# Fitting a nanobody to a LEA-2 domain

A glutamate sits on a short helix, its negative charge surrounded by valines, prolines and other largely uncharged neighbours. That helix, with nearby strands and loops, forms our binding site on a late embryogenesis abundant LEA-2 subgroup domain-containing protein from a Gemmatimonadaceae bacterium.

The target: MLSILPLAGGCMWRRPAADLPAPVAMTYTVPVTVESRFREDLTLYILHDGMASRLQRIGSSSTTKFVVPAHLIGSMGELALQVEGVGARSGMSGRFSTGRLRVLPGQGVVWTLETRLERSFAQVVPVESMVADTTRR

The starting nanobody: EVQLVESGGGVVQPGGSLRLSCVASRIDFILPLMAWYRQTPGNQRDWLATINIVGITNYADSVKGRFTVSRDNAKNTVYLQMNSLRPEDTALYYCRDEFFDYWGQGTLVTVSS

Predicted structure:
């Protein structure tokens, strides 16, 4: 799908089921933006092969950008992220997961963490919608 | 500590061609969305083109049909092929990583008769 504008009236890019998933290339990466409205810091994990690996700290009321390397992405583009509260009150801290997302080459993830974590939501989007908001260069 | 370095600029006559390169170094992953911009003195940087990790491209109307962006992910390099150059294409040309907002230092293209 070369055109970003479905031309003011058409979106032909949702190809019918014929857009069969291609195997995930070992060298591609998934850009992730985490927009946290949560009022405390969180620890971000990626869930892979039944294991949780710590990736990043997510600051309260912050935007965090990173990439997920290919070896942490499932062979069919599977990606699952989880956040947990930081600190000694672990059994009482919020925990929330995206669940399993399917991300193809050229896509990324925008994960919005709400003040109530259970209202948080993740979106798989074209990378073109994830550009840095800077015009001051 | 990503570093972007442009090259291939120079002086060319109107109607000529140049190919610019942008190499990303000090990085162990492929940048997801790369772009070319240009800037003339006293003006903002103008967007020219983008290319994503799988090679899908978009162009500003001012350069469609004359400029082509491509990439070689094995070399972490993005190219800008500029054809049918005009004096108004004279500018400092930058590559940019659109996701993390890294910029190169630019390479100068001068189109003069």
């Amino acid at each position: 799908m070369l055109s970003i504008l479905p031309l003011a009236g058409g979106c032909m890019w949702r190809r019918p089921a014929a857009d069969l998933p291609a195997p995930v290339a070992m060298t591609y990466t998934v850009p992730v933006t985490v927009e946290s409205r949560f009022r405390e810091d969180l620890t971000l994990y990626i869930l892979h092969d039944g294991m949780a690996s710590r990736l990043q700290r997510i600051g309260s009321s912050s935007t965090t950008k990173f990439v997920v390397p290919a070896h942490l992405i499932g062979s069919m583009g599977e990606l699952a992220l989880q956040v947990e509260g930081v600190g000694a009150r672990s059994g009482m801290s919020g925990r929330f997961s995206t669940g399993r997302l399917r991300v193809l080459p050229g896509q990324g993830v925008v994960w919005t963490l709400e003040t109530r974590l259970e209202r948080s939501f993740a979106q798989v989007v074209p990378v073109e919608s994830m550009v840095a908001d800077t015009t001051r260069r | 500590e990503v570093q972007l370095v442009e090259s291939g600029g120079g002086v060319v006559q109107p109607g000529g061609s140049l190919r610019l390169s942008c190499v990303a170094s000090r990085i162990d992953f492929i940048l997801p969305l790369m772009a070319w911009y240009r800037q003339t003195p006293g003006n903002q940087r103008d967007w020219l083109a983008t290319i994503n990790i799988v090679g899908i491209t978009n162009y500003a109307d001012s350069v469609k049909g004359r400029f082509t962006v491509s990439r070689d992910n094995a070399k972490n390099t993005v190219y800008l092929q500029m054809n049918s150059l005009r004096p108004e294409d004279t500018a400092l040309y930058y590559c940019r990583d659109e996701f993390f907002d890294y910029w190169g230092q630019g390479t100068l293209v001068t189109v003069s008769s």

Every structure and binding effect here comes from computer prediction, not measurement. Numbering runs sequentially along each chain, without an antibody scheme. Mutations are always in the nanobody, whose binding loops are CDR1, CDR2 and CDR3. Each variant is compared with the running best, initially the starting design.

## 1. Leu33Thr, Arg96Val and Phe99Trp

Leu33 in CDR1 rests on the target's Val127 and Glu128. In CDR3, Arg96 grazes target Ala132 and Thr134, while Phe99 meets Pro31, Lys65 and Met130, with a backbone hydrogen bond to Lys65. Are these mutations favourable?

No, they are predicted to be strongly unfavourable, leaving no reliable bound structure. Threonine offers less nonpolar surface than leucine, and tryptophan may crowd the phenylalanine's space, but the effects cannot be separated.

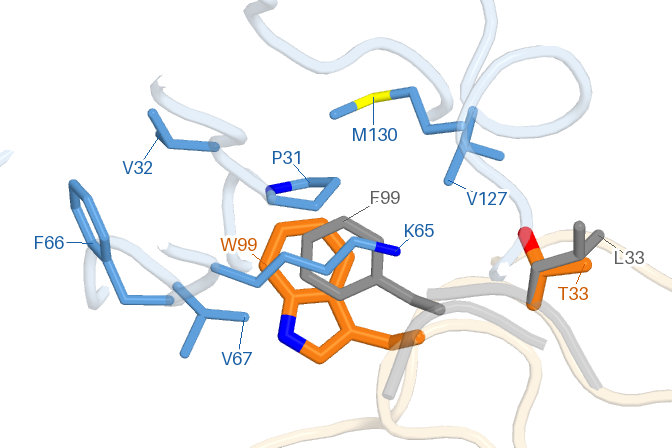
Phe99Trp and Leu33Thr overlaid on the earlier pose near target Pro31, Lys65 and Val127, with old side chains gray, new ones orange and target residues blue. In every panel, a dashed line is a polar contact in that particular model; a bond that most other predictions lack is treated as absent in the text.

## 2. Phe29Ser, Arg96Pro and Asp101Glu

Phe29 in CDR1 leans on target Val67. Asp101 in CDR3 lies against target Ala132 and Thr134, which Arg96 only brushes. How would affinity compare with all three replaced?

Predicted affinity is far lower, and the nanobody's placement becomes uncertain. Serine probably covers the valine poorly, and proline could distort the base of CDR3.

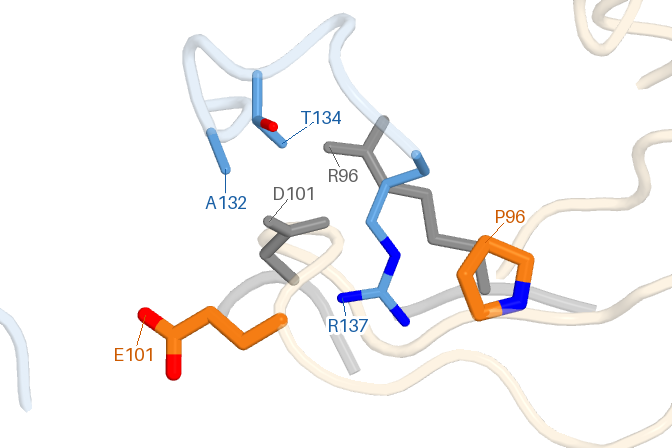
Asp101Glu and Arg96Pro overlaid on the earlier pose near target Ala132, Thr134 and Arg137.

## 3. Phe29Tyr, Asn58Asp and Phe99Leu

Phe29 covers target Val67, and Phe99 sits among target Pro31, Lys65 and Met130. Asn58 in CDR2 has no lasting contact. Will this variant bind worse?

Yes, far worse in the prediction, with no convincing complex. Tyrosine preserves the ring at 29, whereas leucine removes it at 99, making Phe99Leu the likelier suspect.

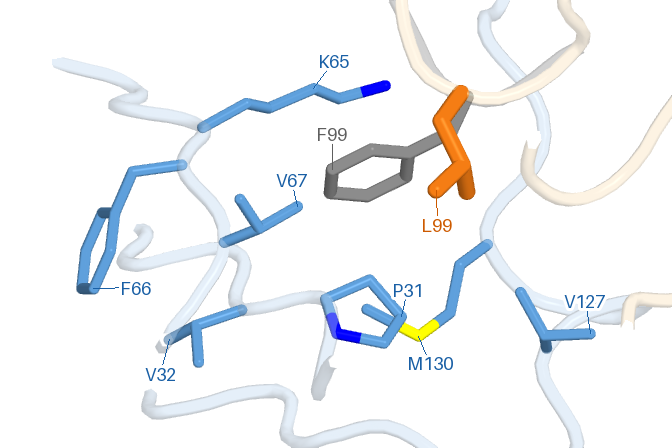
Phe99Leu overlaid on the earlier pose near target Pro31, Lys65 and Met130.

## 4. Phe29Ser and Ile30Ser

Beside Phe29 and its contact with target Val67, Ile30 makes a backbone hydrogen bond to target Thr29. Is a pair of serines here a favourable change?

No, the computed result is much poorer, and no dependable pose emerges. Serine can still make backbone bonds, so the likelier cost is stripping two nonpolar side chains from CDR1.

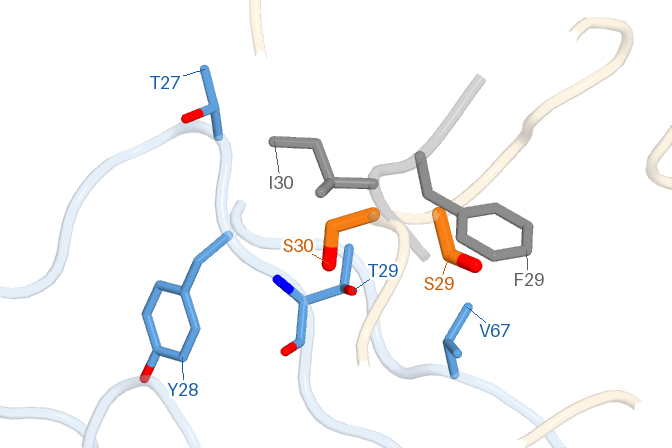
Ile30Ser and Phe29Ser overlaid on the earlier pose near target Tyr28, Thr29 and Val67.

## 5. Phe29Asp, Ile53Leu and Asp101Glu

Ile53 in CDR2 touches target Tyr28, Phe29 touches Val67, and Asp101 touches Ala132 and Thr134. Imagine a binder differing only at these positions: how would its affinity compare?

It is expected to be far lower, with no trustworthy binding arrangement. Two mutations are chemically mild, so suspicion falls on Phe29Asp, which would press a charge against a valine.

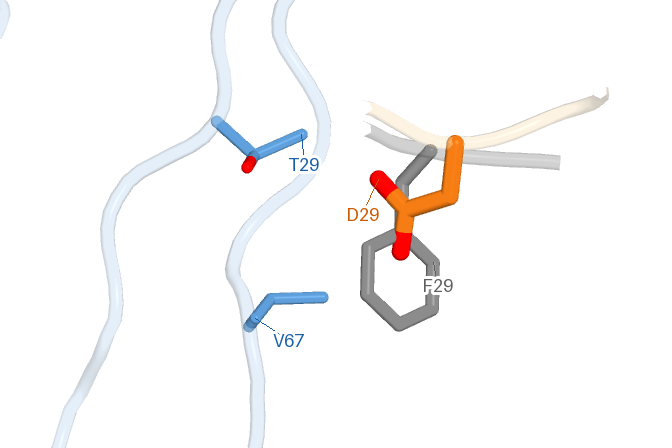
Phe29Asp overlaid on the earlier pose near target Thr29 and Val67.

## 6. Arg96Leu and Asp101Tyr

Both original residues face target Ala132 and Thr134, Arg96 only lightly. Does trading their charges for leucine and tyrosine make binding worse?

Yes, predicted binding is much worse, and the complex cannot be placed reliably. The modest original contacts don't explain this. All three variants replacing Arg96 have fared badly, so it may support CDR3's shape, though it never changes alone.

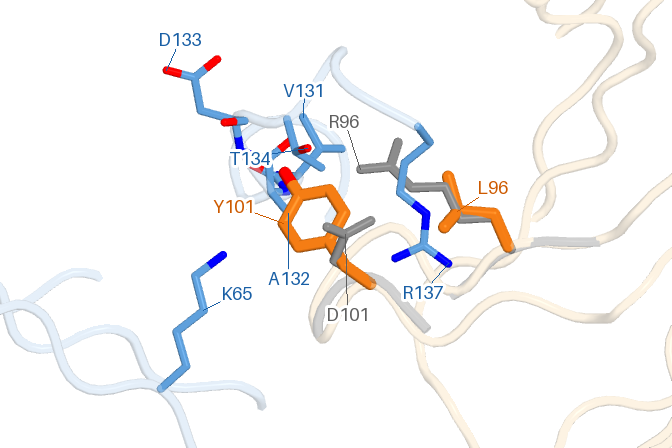
Asp101Tyr and Arg96Leu overlaid on the earlier pose near target Ala132, Asp133 and Thr134.

## 7. Ile53Val and Ile56Arg

In CDR2, Ile53 rests on target Tyr28, while Ile56 makes no consistent contact. Are these mutations favourable?

Yes, they are predicted to improve binding, and both carry forward in a new running best. Arg56 forms a salt bridge with target Glu128, which already hydrogen-bonds to the nanobody's Asn52. Val53 leaves Tyr28 and just skims target Thr27 and Gly106. The new charge pair is the plausible source of the gain, though neither mutation is tested alone.

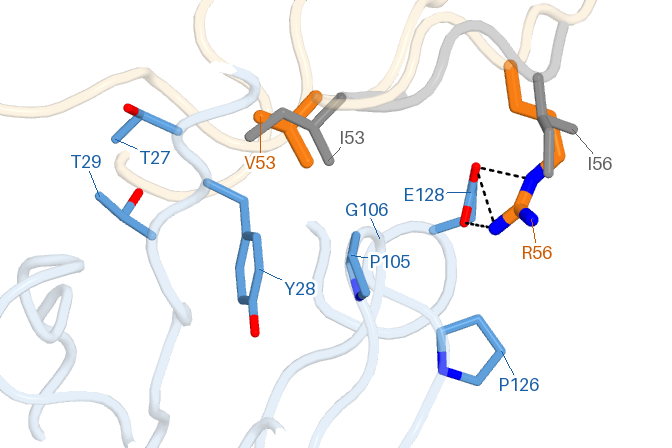
Ile53Val and Ile56Arg with target Thr27, Tyr28, Gly106 and Glu128.

## 8. Phe29Met and Leu33Ile

Phe29 contacts target Val67, and Leu33 contacts Val127 and Glu128 on the target's helix. How would affinity compare with different nonpolar residues in both places?

Modelled affinity is roughly unchanged, so the running best stays. The pose shifts, Met29 keeps the Val67 contact, and Ile33 adds Val131 to leucine's partners. Position 29 apparently needs nonpolar bulk more than it needs a ring.

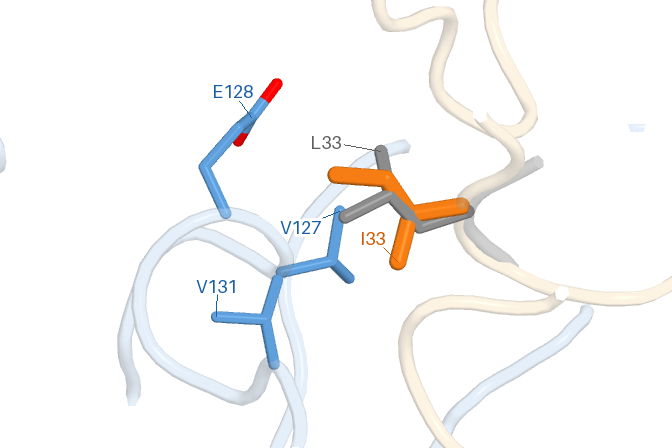
Leu33Ile with target Val127, Glu128 and Val131.

## 9. Phe29Tyr, Leu31Pro and Asp101Arg

Phe29 sits on target Val67, its CDR1 neighbour Leu31 has no regular partner, and Asp101 now only grazes target Ala132. Will this variant bind worse?

No, it is predicted to bind better, and all three mutations join the running best. The pose moves: Tyr29 keeps Val67, the nanobody's Pro31 stays clear of the target, and Arg101 lies against target Thr134. Elsewhere, Val53 settles onto target Pro105, while Glu98 loosens from target Val131.

These contacts don't clearly explain the gain, especially as Arg101 approaches the like-charged target Lys65. Proline may stiffen CDR1 usefully. Tyrosine is evidently tolerated at 29, which points to the other mutations in variant 3.

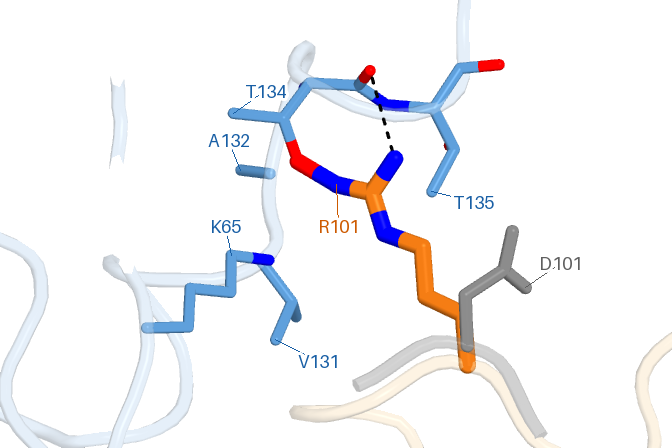
Asp101Arg with target Lys65, Ala132 and Thr134.

## 10. Phe99Arg and Arg101Gly

Phe99 now nestles among target Pro31, Val32, Lys65, Val67 and Met130, keeping its backbone bond to Lys65. Arg101 touches target Thr134, close to that lysine. Is replacing both favourable?

No, the prediction is strongly unfavourable and gives no credible pose. Arginine at 99 would bring positive charge into a mostly nonpolar patch beside a lysine, and glycine may also loosen the loop.

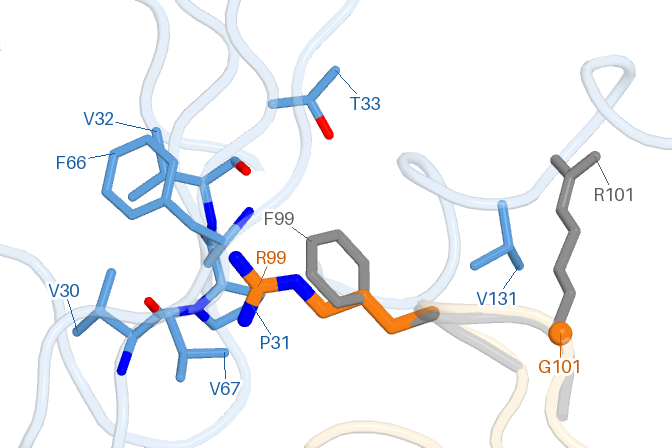
Phe99Arg and Arg101Gly overlaid on the earlier pose near target Pro31, Val32 and Val67.

## 11. Asn52His, Glu98Asn and Arg101Pro

Asn52 hydrogen-bonds to target Glu128, Glu98 in CDR3 brushes target Val131, and Arg101 meets target Thr134 near Lys65. How would affinity compare after these mutations?

Predicted affinity is lower. His52 keeps the Glu128 bond and adds target Gly106, and Asn98 rests on Val131. However, Pro101 has no stable contact, and Phe99 loses target Val67. Proline may reshape CDR3 at a cost the new contacts cannot repay.

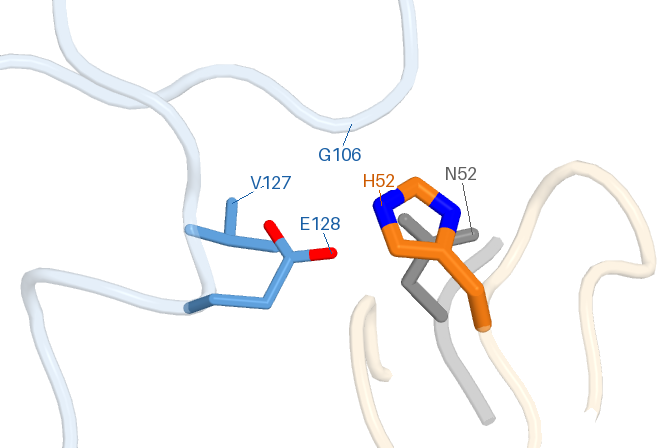
Asn52His with target Gly106, Val127 and Glu128.

## 12. Ile30Pro, Val53Leu and Glu98Ser

Ile30 lies against target Thr27 and Tyr28, with its backbone bond to Thr29. Val53 touches target Pro105, and Glu98 skims Val131. Will this variant bind worse?

Yes, modelled binding is worse. Pro30 merely grazes Thr29, the backbone bond disappears, and the nanobody's Pro32 loses target Val127. Leu53 switches to target Tyr28, Ser98 contacts Val131 and hydrogen-bonds to target Asp133, and Asn52 presses closer to Glu128. Proline lacks a backbone NH and restricts loop shape, so disruption of CDR1 probably outweighs these additions.

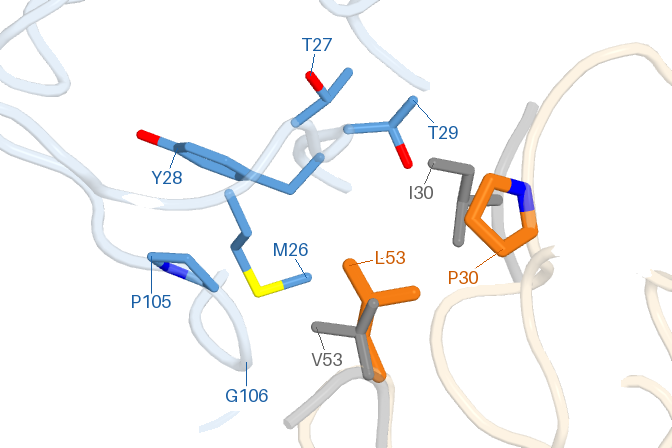
Val53Leu and Ile30Pro with target Tyr28, Thr29 and Pro105.

## 13. Val54Ala, Arg56Asp and Arg101Asp

In CDR2, Val54 touches target Pro105 and Arg56 pairs with target Glu128. Arg101 lies on target Thr134 near Lys65. Are these mutations favourable?

No, predicted binding falls sharply, with no well-defined complex. Asp56 would turn attraction to Glu128 into repulsion, and alanine offers Pro105 less surface. Aspartate at 101 was workable in earlier designs, so the CDR2 mutations seem likelier causes.

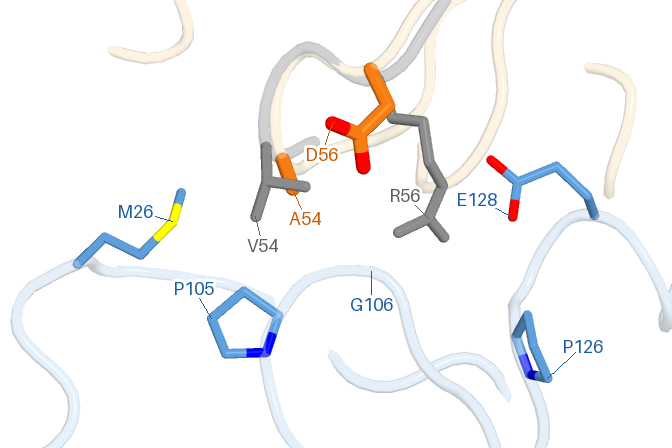
Arg56Asp and Val54Ala overlaid on the earlier pose near target Pro105 and Glu128.

## 14. Val53Thr, Phe100Leu and Arg101Lys

Phe100 in CDR3 spans the target strand at Lys65, Phe66 and Val67. Val53 contacts target Pro105, and Arg101 contacts Thr134. How would affinity compare with these related side chains?

It is computed to be far lower, and the pose becomes unreliable. Leucine may not cover the strand as a flat ring does, although the added polarity at 53 or the lysine could contribute.

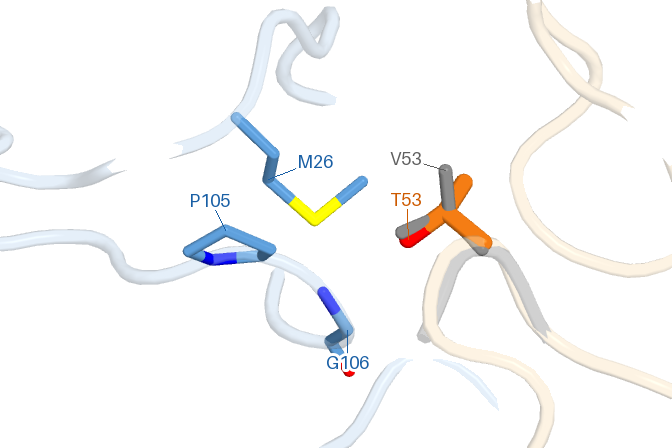
Val53Thr overlaid on the earlier pose near target Met26, Pro105 and Gly106.

## 15. Ile30Asn, Pro32Met and Phe99Ile

Ile30 follows the target loop from Thr27 to Thr29, Pro32 in CDR1 sits between target Pro31 and Val127, and Phe99 fills the patch around target Val32 and Met130. Does this variant bind worse?

Yes, far worse by prediction, without a dependable bound structure. Three packing positions change together, so blame is uncertain. Still, every variant replacing Phe99 fares badly, suggesting that its shape matters as well as its nonpolar character.

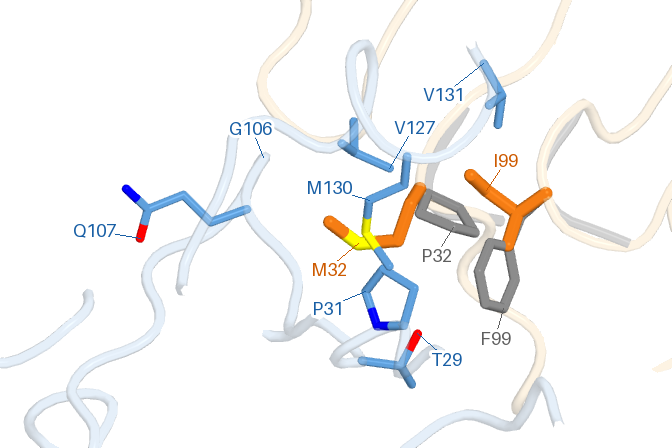
Phe99Ile and Pro32Met overlaid on the earlier pose near target Pro31, Val127 and Met130.

## 16. Leu33Arg, Val54Met and Phe100Tyr

Leu33 now contacts target Val127, Glu128 and Val131. Val54 rests on target Pro105, and Phe100 covers the strand from Lys65 to Val67. Is this combination favourable?

No, it is predicted to be strongly unfavourable, with no convincing pose. Although Glu128 is nearby, arginine at 33 would put charge against two valines. The longer methionine or tyrosine's hydroxyl might also fit poorly.

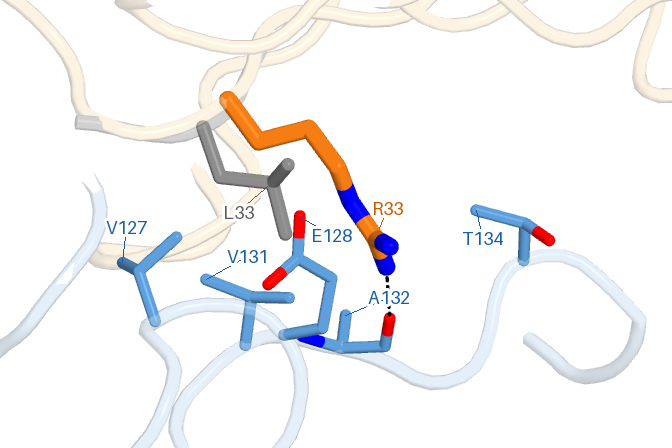
Leu33Arg overlaid on the earlier pose near target Val127, Glu128 and Val131.

## What this target wants

The overall best is variant 9, carrying Phe29Tyr, Leu31Pro, Ile53Val, Ile56Arg and Asp101Arg. Its interface is confidently modelled, and it is predicted to bind far better than the starting design.

Its sequence: EVQLVESGGGVVQPGGSLRLSCVASRIDYIPPLMAWYRQTPGNQRDWLATINVVGRTNYADSVKGRFTVSRDNAKNTVYLQMNSLRPEDTALYYCRDEFFRYWGQGTLVTVSS

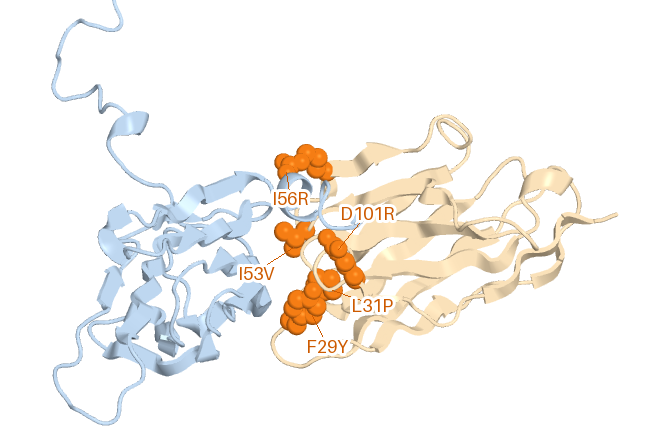
The final complex, with the target pale blue, the nanobody pale orange and side chains that differ from the start as orange spheres.

Because mutations always come in groups, preferences at single positions remain inferences. The predictions favour a nonpolar core: Phe99 in the patch formed by target Pro31, Val32, Val67 and Met130, and Phe100 along the strand from Lys65 to Val67.

In CDR1, they favour a sizeable, largely nonpolar residue at 29 against target Val67, Ile30 with its backbone bond to target Thr29, and Pro32 followed by leucine or isoleucine against the target's helix. In CDR2, Val53 and Val54 cover target Pro105, while Asn52 and Arg56 give target Glu128 a hydrogen bond and an opposite charge. Proline at 31 and arginine at 101 accompany a predicted gain, for less clear reasons.

The predictions argue against serine or aspartate at 29, proline at 30, polar or charged residues at 33, negative charge at 56, and replacing Arg96, Phe99 or Phe100.